The binder covered a surface of a Bacilli phage head completion protein built mostly from β-strands, where exposed aromatic side chains lay between charged patches. The target had this sequence: MRTWIVFFKYKPIEGPEPGEEEEEELFGCWAKVDQVWSKDVELAKSNGTLTDVTITIRDPQGDYYPSNKDHITISAPQYQNVTFNVKHIQPDMQNKDFIKVIAEVMS

The starting design was a helical minibinder of 79 residues: QNLSPAEQREIYSQRQVQRKFRRYLRAAKMVRKLRRNGASPGAIRRAKRKARRARRILERAIAEHPPPSEEEEQQQQQQ

Folding the sequences together gives this model.
Amino acid sequence: MRTWIVFFKYKPIEGPEPGEEEEEELFGCWAKVDQVWSKDVELAKSNGTLTDVTITIRDPQGDYYPSNKDHITISAPQYQNVTFNVKHIQPDMQNKDFIKVIAEVMS
Amino acid sequence: QNLSPAEQREIYSQRQVQRKFRRYLRAAKMVRKLRRNGASPGAIRRAKRKARRARRILERAIAEHPPPSEEEEQQQQQQ
């Protein structure tokens, strides 16, 4: 199932609320989100990647270039109030029109 | 181009939602610009209202332009 996701970065807020940051949203798209639940649980536990997701999106090409310094929100109930860090980006080996974004839960 | 109907609908849906997303991004950027430049509180409040309206429009577009289901994609991706 595809869901809406947004890539963003943090920026400090100028003003009376010290230590506050705002999200600067960069790009939004439909994405397929796959979790490490049943197939790779033992490997994920040993590698400390249990909270990782694999996010598949259509290659944005010139519209946006994802960075491992970027963050992601996923518009799905199970990810409400969850922020992800982009770990790395790789081409989809099975479909060249897509890329895969590996992300981990932040905080 | 050899796009399936499901792929065509996905791309169309994404373009529709991204148009509203870009309008929202412009409105949000205006709020940040006004704060950075020390604009009046009234100007900042007006810009914030515009950004919130653009956000609601974006959320409506997400609901109105769903992507194809996973079942549709799988059936149409079979050669």
């Amino acid at each position: 199932m595809r869901t809406w996701i947004v890539f963003f970065k943090y920026k400090p807020i100028e003003g009376p609320e010290p230590g506050e940051e705002e999200e600067e949203e960069l790009f939004g798209c439909w994405a397929k989100v796959d979790q490490v639940w049943s197939k790779d649980v033992e490997l994920a536990k040993s590698n400390g990647t249990l909270t990782d997701v694999t996010i598949t999106i259509r290659d944005p090409q010139g519209d946006y270039y994802p960075s491992n310094k970027d963050h992601i929100t996923i518009s799905a109930p199970q990810y409400q109030n969850v922020t992800f860090n982009v770990k790395h980006i790789q081409p989809d080996m099975q479909n060249k029109d897509f890329i895969k974004v590996i992300a981990e839960v932040m905080s | 181009q050899n796009l399936s109907p499901a792929e065509q609908r996905e791309i169309y849906s994404q373009r529709q939602v991204q148009r509203k997303f870009r309008r929202y991004l412009r409105a949000a950027k205006m709020v940040r610009k006004l704060r950075r430049n020390g604009a009046s509180p009234g100007a900042i409040r007006r810009a914030k209202r515009k950004a919130r309206r653009a956000r609601r429009i974006l959320e409506r577009a997400i609901a109105e332009h769903p992507p194809p289901s996973e079942e549709e994609e799988q059936q149409q991706q079979q050669q």

All structures were computed, and effects on binding were inferred from the modelled interfaces rather than measured. The binder's first helix lay across the target's strands, supported by the second helix, the following loop and a short third helix. Each candidate was compared with the parent sequence, the best design up to that point.

## Candidate 1

Q18I/E73F replaced two polar binder residues with hydrophobic ones. Gln18, in the first helix, had rested on target Phe27 and hydrogen-bonded to the Gly28 backbone, while Glu73, in the third, had paired with target Arg2. Predicted affinity decreased. Both new side chains only grazed the target, so polar bonds had apparently been surrendered for little packing.

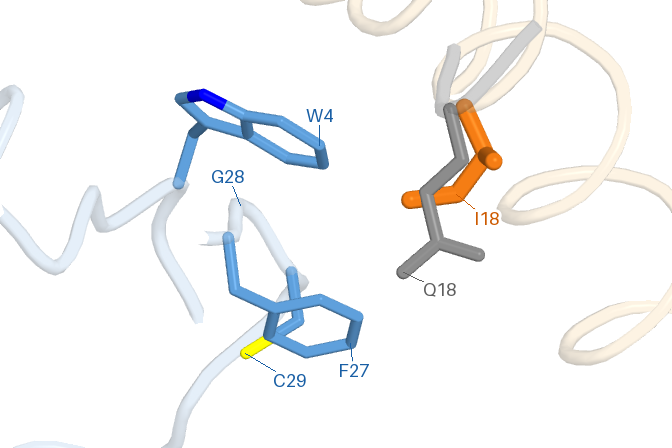
Q18I is shown with the old side chain in gray, the new one in orange, and target Trp4, Phe27, Gly28 and Cys29 in blue. Throughout, dashed lines are the polar contacts of just the one model drawn; the discussion ignores those that don't recur across predictions.

## Candidate 2

In the parent sequence, Phe21 lay against target Trp4, Val6, Phe27 and Gly28. Binder Glu10 and Arg35 formed salt bridges with target Arg58 and Glu22, and Glu70 bonded to the target's Met1 backbone. With E10K/F21L/R35L/E70V, predicted affinity fell sharply, and the binder could not be placed reliably. A lysine facing an arginine may have contributed, as may the lost aromatic ring.

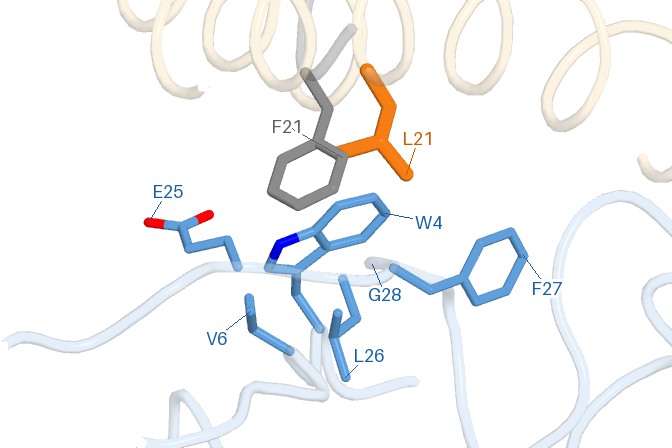
F21L is shown beside target Trp4, Val6, Phe27 and Gly28.

## Candidate 3

E7L/S13E/Q18N/F21S altered the first helix, where Glu7 brushed target Arg58, Ser13 hydrogen-bonded to Trp30, and Gln18 and Phe21 shared the patch around Phe27. A large decrease in predicted affinity followed, with no dependable binding arrangement. Shortening two neighbouring side chains may have left that patch uncovered.

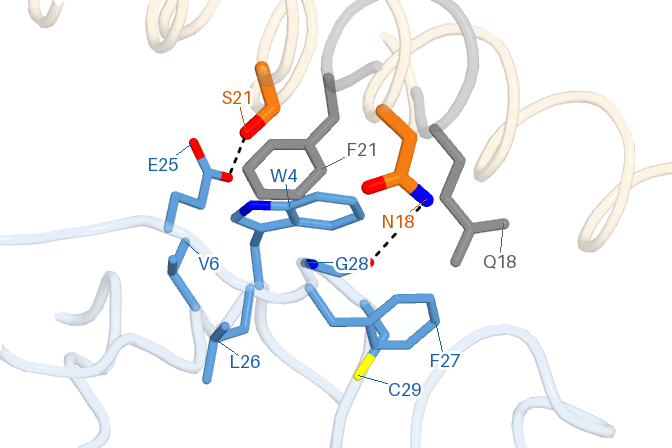
F21S and Q18N are shown with target Trp4, Val6, Phe27 and Gly28.

## Candidate 4

S13M/V17I enlarged two residues a helical turn apart, Ser13 at target Trp30 and Val17 at target Trp4. Predicted affinity fell steeply. Ile17 still met Trp4, but Met13 found no stable partner, binder Phe21 left Trp4, and binder Gln14 lost its packing and backbone hydrogen bond with Trp30. The added bulk probably kept the helix from settling against the tryptophans.

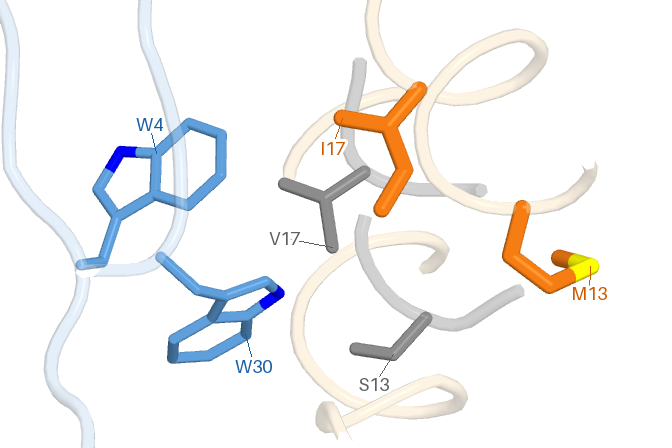
V17I and S13M are shown with target Trp4 and Trp30.

## Candidate 5

F21N/P67W removed the ring covering target Trp4, Val6, Phe27 and Gly28, and replaced the loop proline resting on target Arg2 and Trp30. Predicted affinity was essentially unchanged, and the parent sequence was retained. Asn21 hydrogen-bonded to target Glu25, Trp67 additionally reached Thr3, and binder Glu7 took over the Arg58 salt bridge from Glu10. These gains may have offset the lost packing.

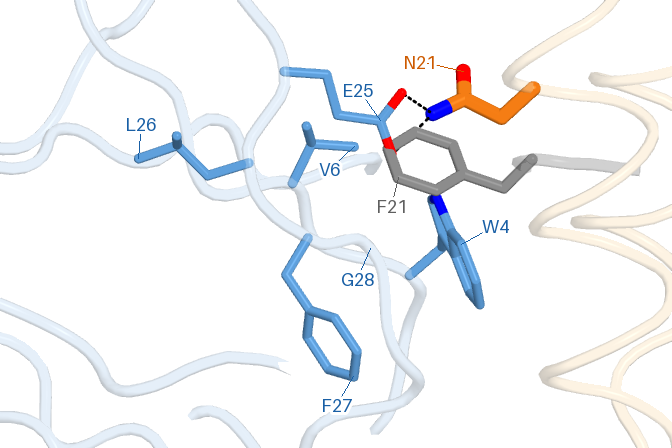
F21N is shown with target Trp4, Val6, Glu25 and Phe27.

## Candidate 6

F21H/Y24H/R32Y/R55D changed the same phenylalanine and three partners of the target's acidic strand. Binder Tyr24 and Arg55 had bonded to Glu25, and binder Arg32 had contacted Glu22 and paired with Glu24. Predicted affinity held about level, so the mutations were not kept. His21 preserved most of the ring packing, both histidines hydrogen-bonded to Glu25, and Tyr32 lay against target Lys11 and Glu22. This perhaps compensated for the lost salt bridges, since Asp55 made no lasting contact.

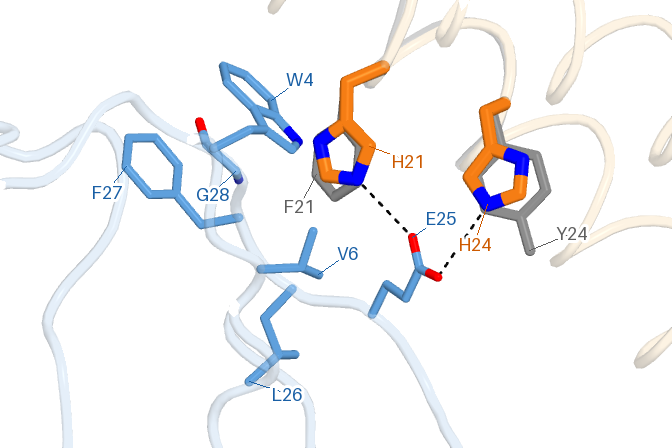
F21H and Y24H are shown with target Trp4, Val6, Glu25 and Phe27.

## Candidate 7

E10S/V17L/L25K/I62L affected the partner of target Arg58, the leucine lying on target Glu25, and two residues on target Trp4, Val17 and the second helix's Ile62. Predicted affinity decreased greatly, and the model gave no trustworthy complex. Losing the acid at position 10 and enlarging position 17 were both plausible causes.

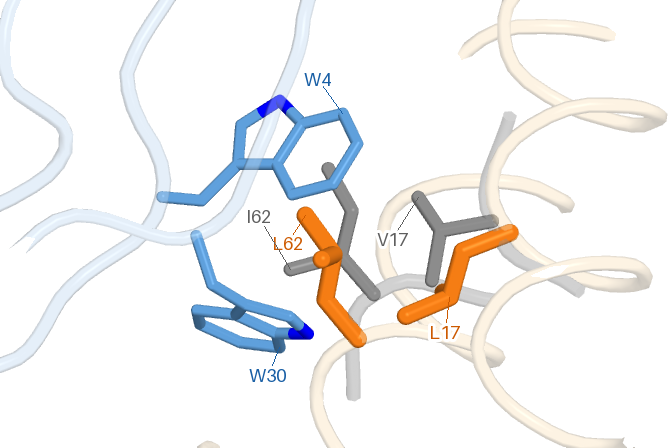
V17L and I62L are shown with target Trp4 and Trp30.

## Candidate 8

Binder Ile11 leaned on target Arg58, Val17 on Trp4, and Gln14 on Cys29 and Trp30, while Gln14 and Glu70 bonded to the target backbone. I11Y/Q14L/V17L/E70M brought a steep fall in predicted affinity. The binder shifted, placing Leu17 on Trp30 and Met70 on target Arg2 and Phe98. Tyr11 lost steady contact and Leu14 only skimmed Trp30. A leucine side chain cannot hydrogen-bond, which may have helped unseat the helix.

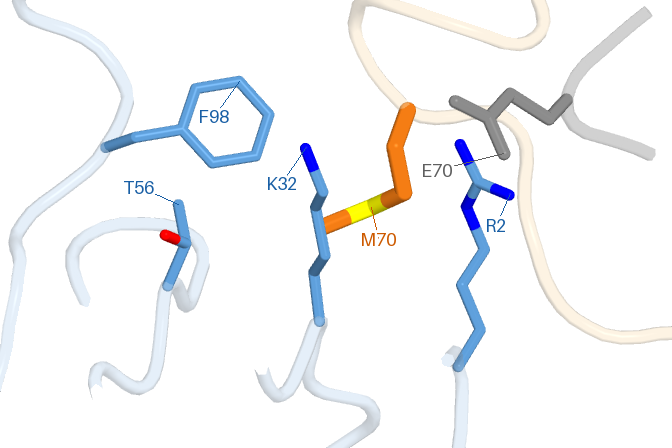
E70M is shown near target Arg2, Lys32 and Phe98, with the old binder superimposed on the new pose.

## Candidate 9

E7P/E10N/Q14E/P66N replaced the two acids near target Arg58, the glutamine bonded to the Trp30 backbone, and a loop proline brushing Trp30. Predicted affinity fell substantially. Binder Glu14 paired with target Arg2 and still lay on Trp30, but without the backbone bond, and Asn66 made only glancing contacts. Neither Pro7 nor Asn10 held the target, and Ile11 left Arg58, suggesting that this end of the helix had lost its anchor.

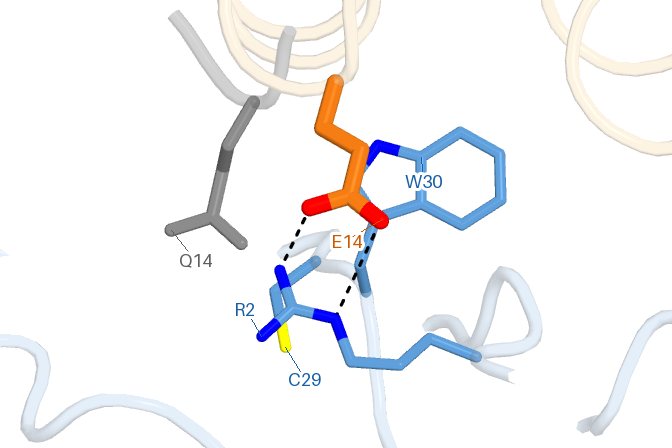
Q14E is shown with target Arg2, Cys29 and Trp30.

## Candidate 10

L25N/H65V changed the leucine on target Glu25 and a loop histidine at the edge of target Trp30. The decrease in predicted affinity was large. In a shifted pose, Asn25 bonded to the Glu25 backbone, while Val65 packed against Trp4 and Trp30 and bonded to the latter through its backbone. Binder Ser13 and Gln14 lost their bonds to Trp30, so the loop seemed to have displaced the first helix.

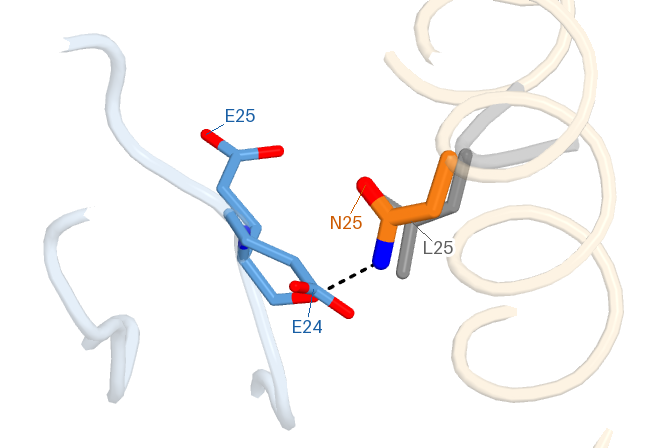
L25N is shown with target Glu24 and Glu25, with the old binder overlaid on the new pose.

## Candidate 11

E10D/I62L shortened the acid paired with target Arg58 and moved the branch point of a side chain on target Trp4. Predicted affinity increased, and this candidate became the parent sequence. Asp10 bridged both Arg2 and Arg58, Leu62 touched both tryptophans, and binder Leu58 gained contact with Trp4, although Gln14 packed less against Trp30. Either mutation could have supplied the gain. I62L had also appeared in candidate 7, so its companions probably mattered.

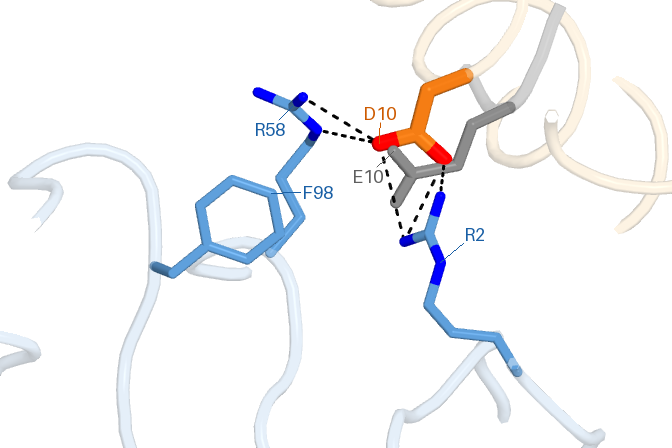
E10D is shown with target Arg2, Arg58 and Phe98.

## Candidate 12

S13A/V17G/L58F/L62V reshaped the binder around the target's tryptophans. Ser13 had hydrogen-bonded to Trp30, Val17 and Leu58 had contacted Trp4, and Leu62 had touched both. Predicted affinity rose, and all four mutations were carried forward. Ala13 and Gly17 touched the rings only lightly, while Phe58 lay against Trp4 and Val62 kept both contacts. Trimming the first helix may have made room for the tryptophans to nestle against the second, though no mutation was tested alone.

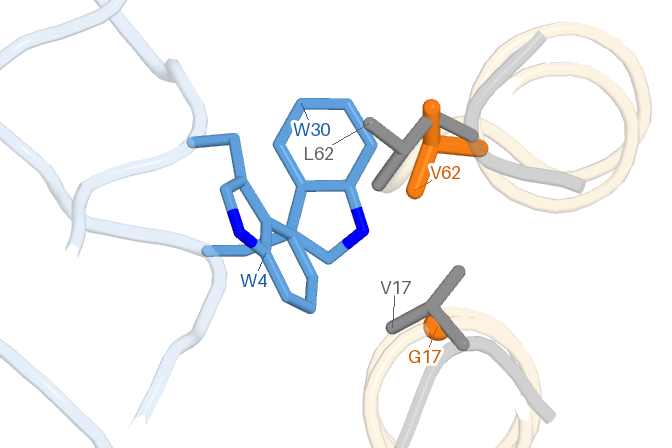
L62V and V17G are shown with target Trp4 and Trp30.

## Candidate 13

In the new parent sequence, Gln18 rested on target Phe27, Phe58 on Trp4, and Pro67 on Arg2 and Trp30, while Arg35 had no regular partner. Q18V/R35N/F58Y/P67W caused a large fall in predicted affinity. Val18, Tyr58 and Trp67 maintained or extended the packing, but binder Asp10 lost target Arg58 and Gln14 lost its bond to the Trp30 backbone. Extra packing apparently did not repay those polar losses.

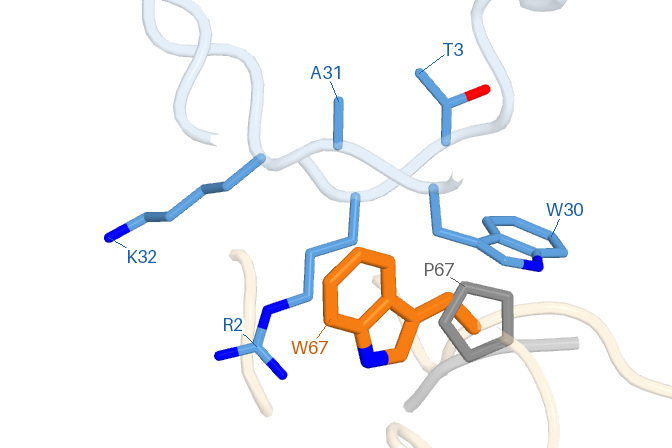
P67W is shown with target Arg2, Thr3, Trp30 and Ala31, with the old binder superimposed on the new pose.

## Candidate 14

I11V/Q18N/F21I/P67R altered the binder's contacts with target Arg58, Phe27, the Trp4 and Val6 patch, and Arg2 and Trp30, respectively. Predicted affinity decreased sharply, leaving the binder's position uncertain. As in candidate 3, positions 18 and 21 had shrunk together, and Arg67 might also have been repelled by target Arg2.

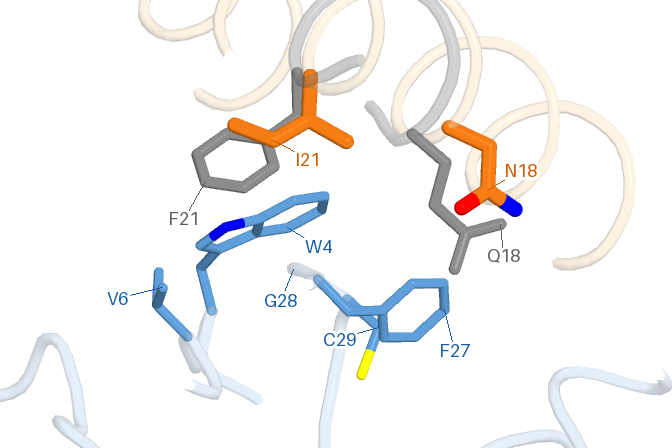
F21I and Q18N are shown with target Trp4, Val6 and Phe27, with the candidate overlaid on the parent's pose.

## Candidate 15

E7A/Q18H/F21M/P67K revisited the acid near target Arg58, the two residues over Phe27, and the proline on Arg2 and Trp30. Predicted affinity fell far below that of the parent sequence. His18 kept Phe27 and bonded to the Gly28 backbone, but Met21 missed Phe27. The binder moved, breaking its hydrogen bonds from Gln14 to Trp30 and from Tyr24 to Glu25. Flexible methionine and lysine may have located it less precisely than the rings they replaced.

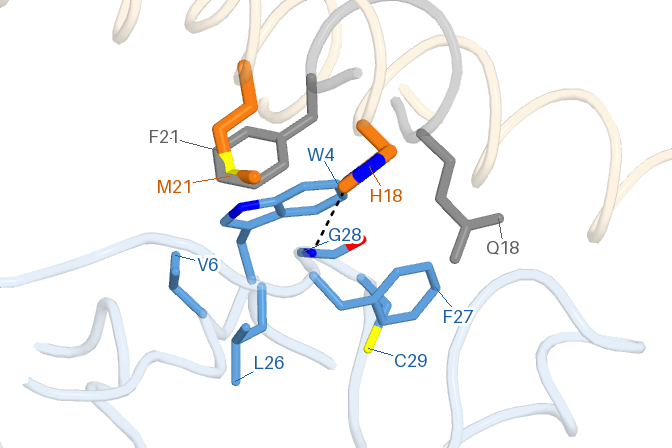
F21M and Q18H are shown with target Trp4, Val6, Phe27 and Gly28.

## Candidate 16

Binder Phe58 and Val62 packed against target Trp4, and Val62 also against Trp30, which Ala13 and His65 grazed. With A13K/F58Q/V62A/H65Y, predicted affinity decreased markedly. The new residues kept the same partners, but the third helix lost its salt bridges, from Glu70 to target Lys32 and from Glu73 to target Arg2. Thinner hydrophobic cover on the tryptophans may have contributed, although the contacts did not explain the distant losses.

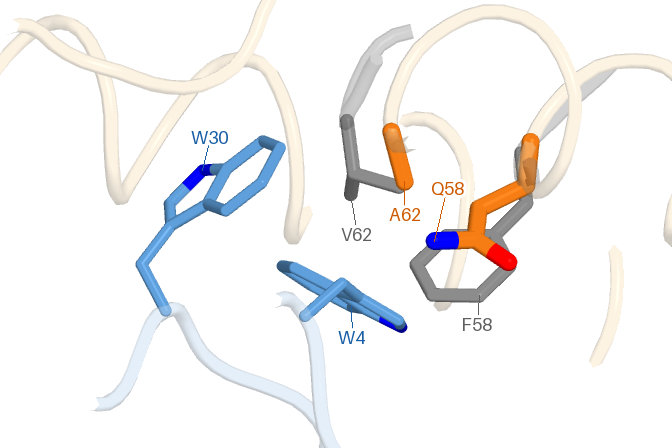
V62A and F58Q are shown with target Trp4 and Trp30, with the old binder laid over the new pose.

## Candidate 17

R32L/R36K/P67N/E73T changed both ends of the interface. Binder Arg32 had engaged target Glu22 and Glu24, and Arg36 had lain on target Glu14 near the like-charged Lys11. Binder Pro67 and Glu73 had both contacted target Arg2. Predicted affinity fell heavily, and no reliable complex emerged. Removing salt bridges at both ends was a possible cause, although candidate 6 had tolerated a tyrosine in place of Arg32.

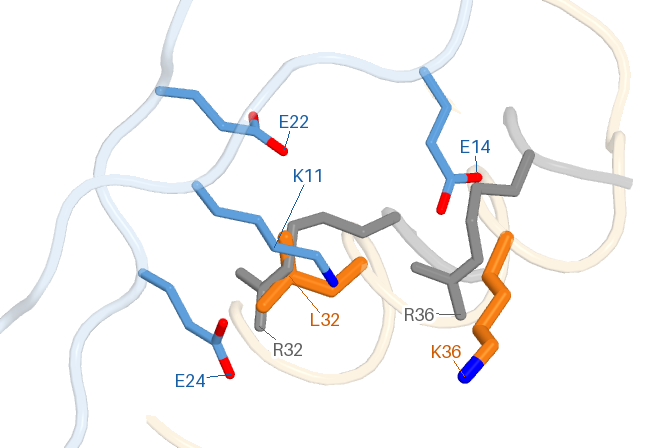
R32L and R36K are shown with target Lys11, Glu14, Glu22 and Glu24.

## Candidate 18

Q14E/Q74E added charge at Gln14, which lay on target Cys29 and Trp30 and bonded to the latter's backbone, and at Gln74, which had no steady contact. Predicted affinity scarcely moved, and the parent sequence stayed. Binder Glu14 packed less but kept the backbone bond, and Ala13 added another, while Ile11 left target Arg58. Comparison with candidate 9 suggested that glutamate was tolerable when the surrounding anchors survived.

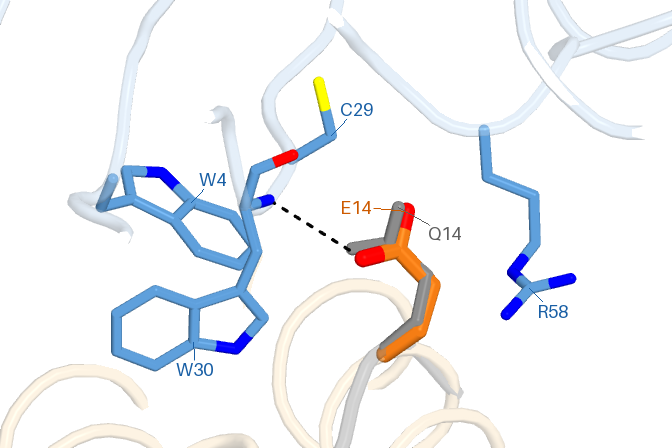
Q14E is shown with target Trp4, Cys29, Trp30 and Arg58.

## Candidate 19

I11L/R55K made conservative exchanges at the isoleucine on target Arg58 and an arginine that by then only brushed target Glu25. Predicted affinity remained about the same, and neither mutation was adopted. Leu11 still lay against Arg58, Lys55 had no stable partner, and binder Tyr24 gained packing on Glu25. Similar chemistry at one site and little contact at the other probably explained the tolerance.

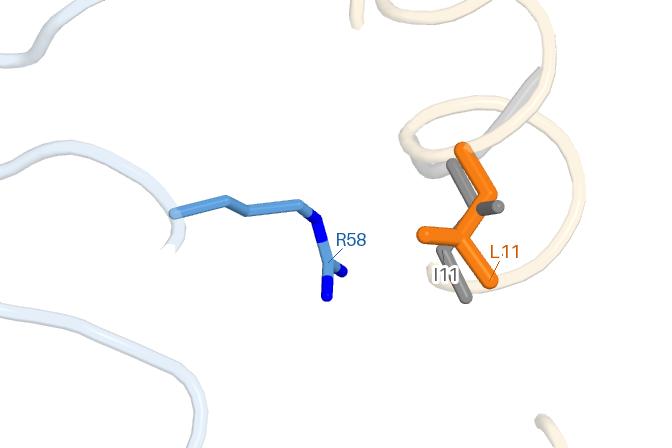
I11L is shown with target Arg58.

## The final design

Candidate 12 was the best overall, with a confidently modelled interface and higher predicted affinity than the starting design. It carried E10D/S13A/V17G/L58F/I62V: QNLSPAEQRDIYAQRQGQRKFRRYLRAAKMVRKLRRNGASPGAIRRAKRKARRARRIFERAVAEHPPPSEEEEQQQQQQ

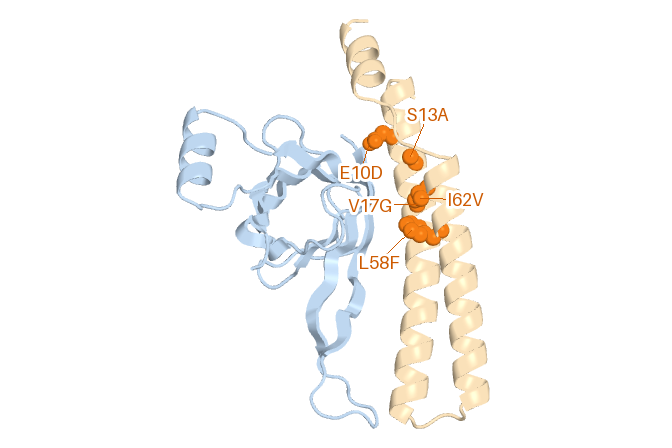
The final complex is shown with the target in pale blue, the binder in pale orange, and side chains that differ from the start as orange spheres.

Because mutations always came in groups, the preferences at individual positions remained inferences. Around target Trp4 and Trp30, the predictions favored small binder residues at 13 and 17, backed by hydrophobic side chains at 58 and 62 and by Pro67. They also favored a polar residue at 14 that bonded to the Trp30 backbone. Over target Val6 and Phe27, Gln18 and Phe21 were retained, and the only replacements at 21 seen without a fall in predicted affinity were asparagine and histidine, which both bonded to target Glu25.

At the edges, the predictions favored complementary charge: Asp10 between target Arg2 and Arg58, Glu70 and Glu73 facing target Lys32 and Arg2, and binder Arg32 against Glu24. Isoleucine or leucine suited position 11, while a hydrogen-bonding ring at 24 and a leucine at 25 suited target Glu25. The changes to avoid, as far as the predictions showed, were enlarging 13 or 17, removing the acid at 10, replacing Gln18, and gaining packing at the expense of the polar bonds that appeared to hold the first helix in place.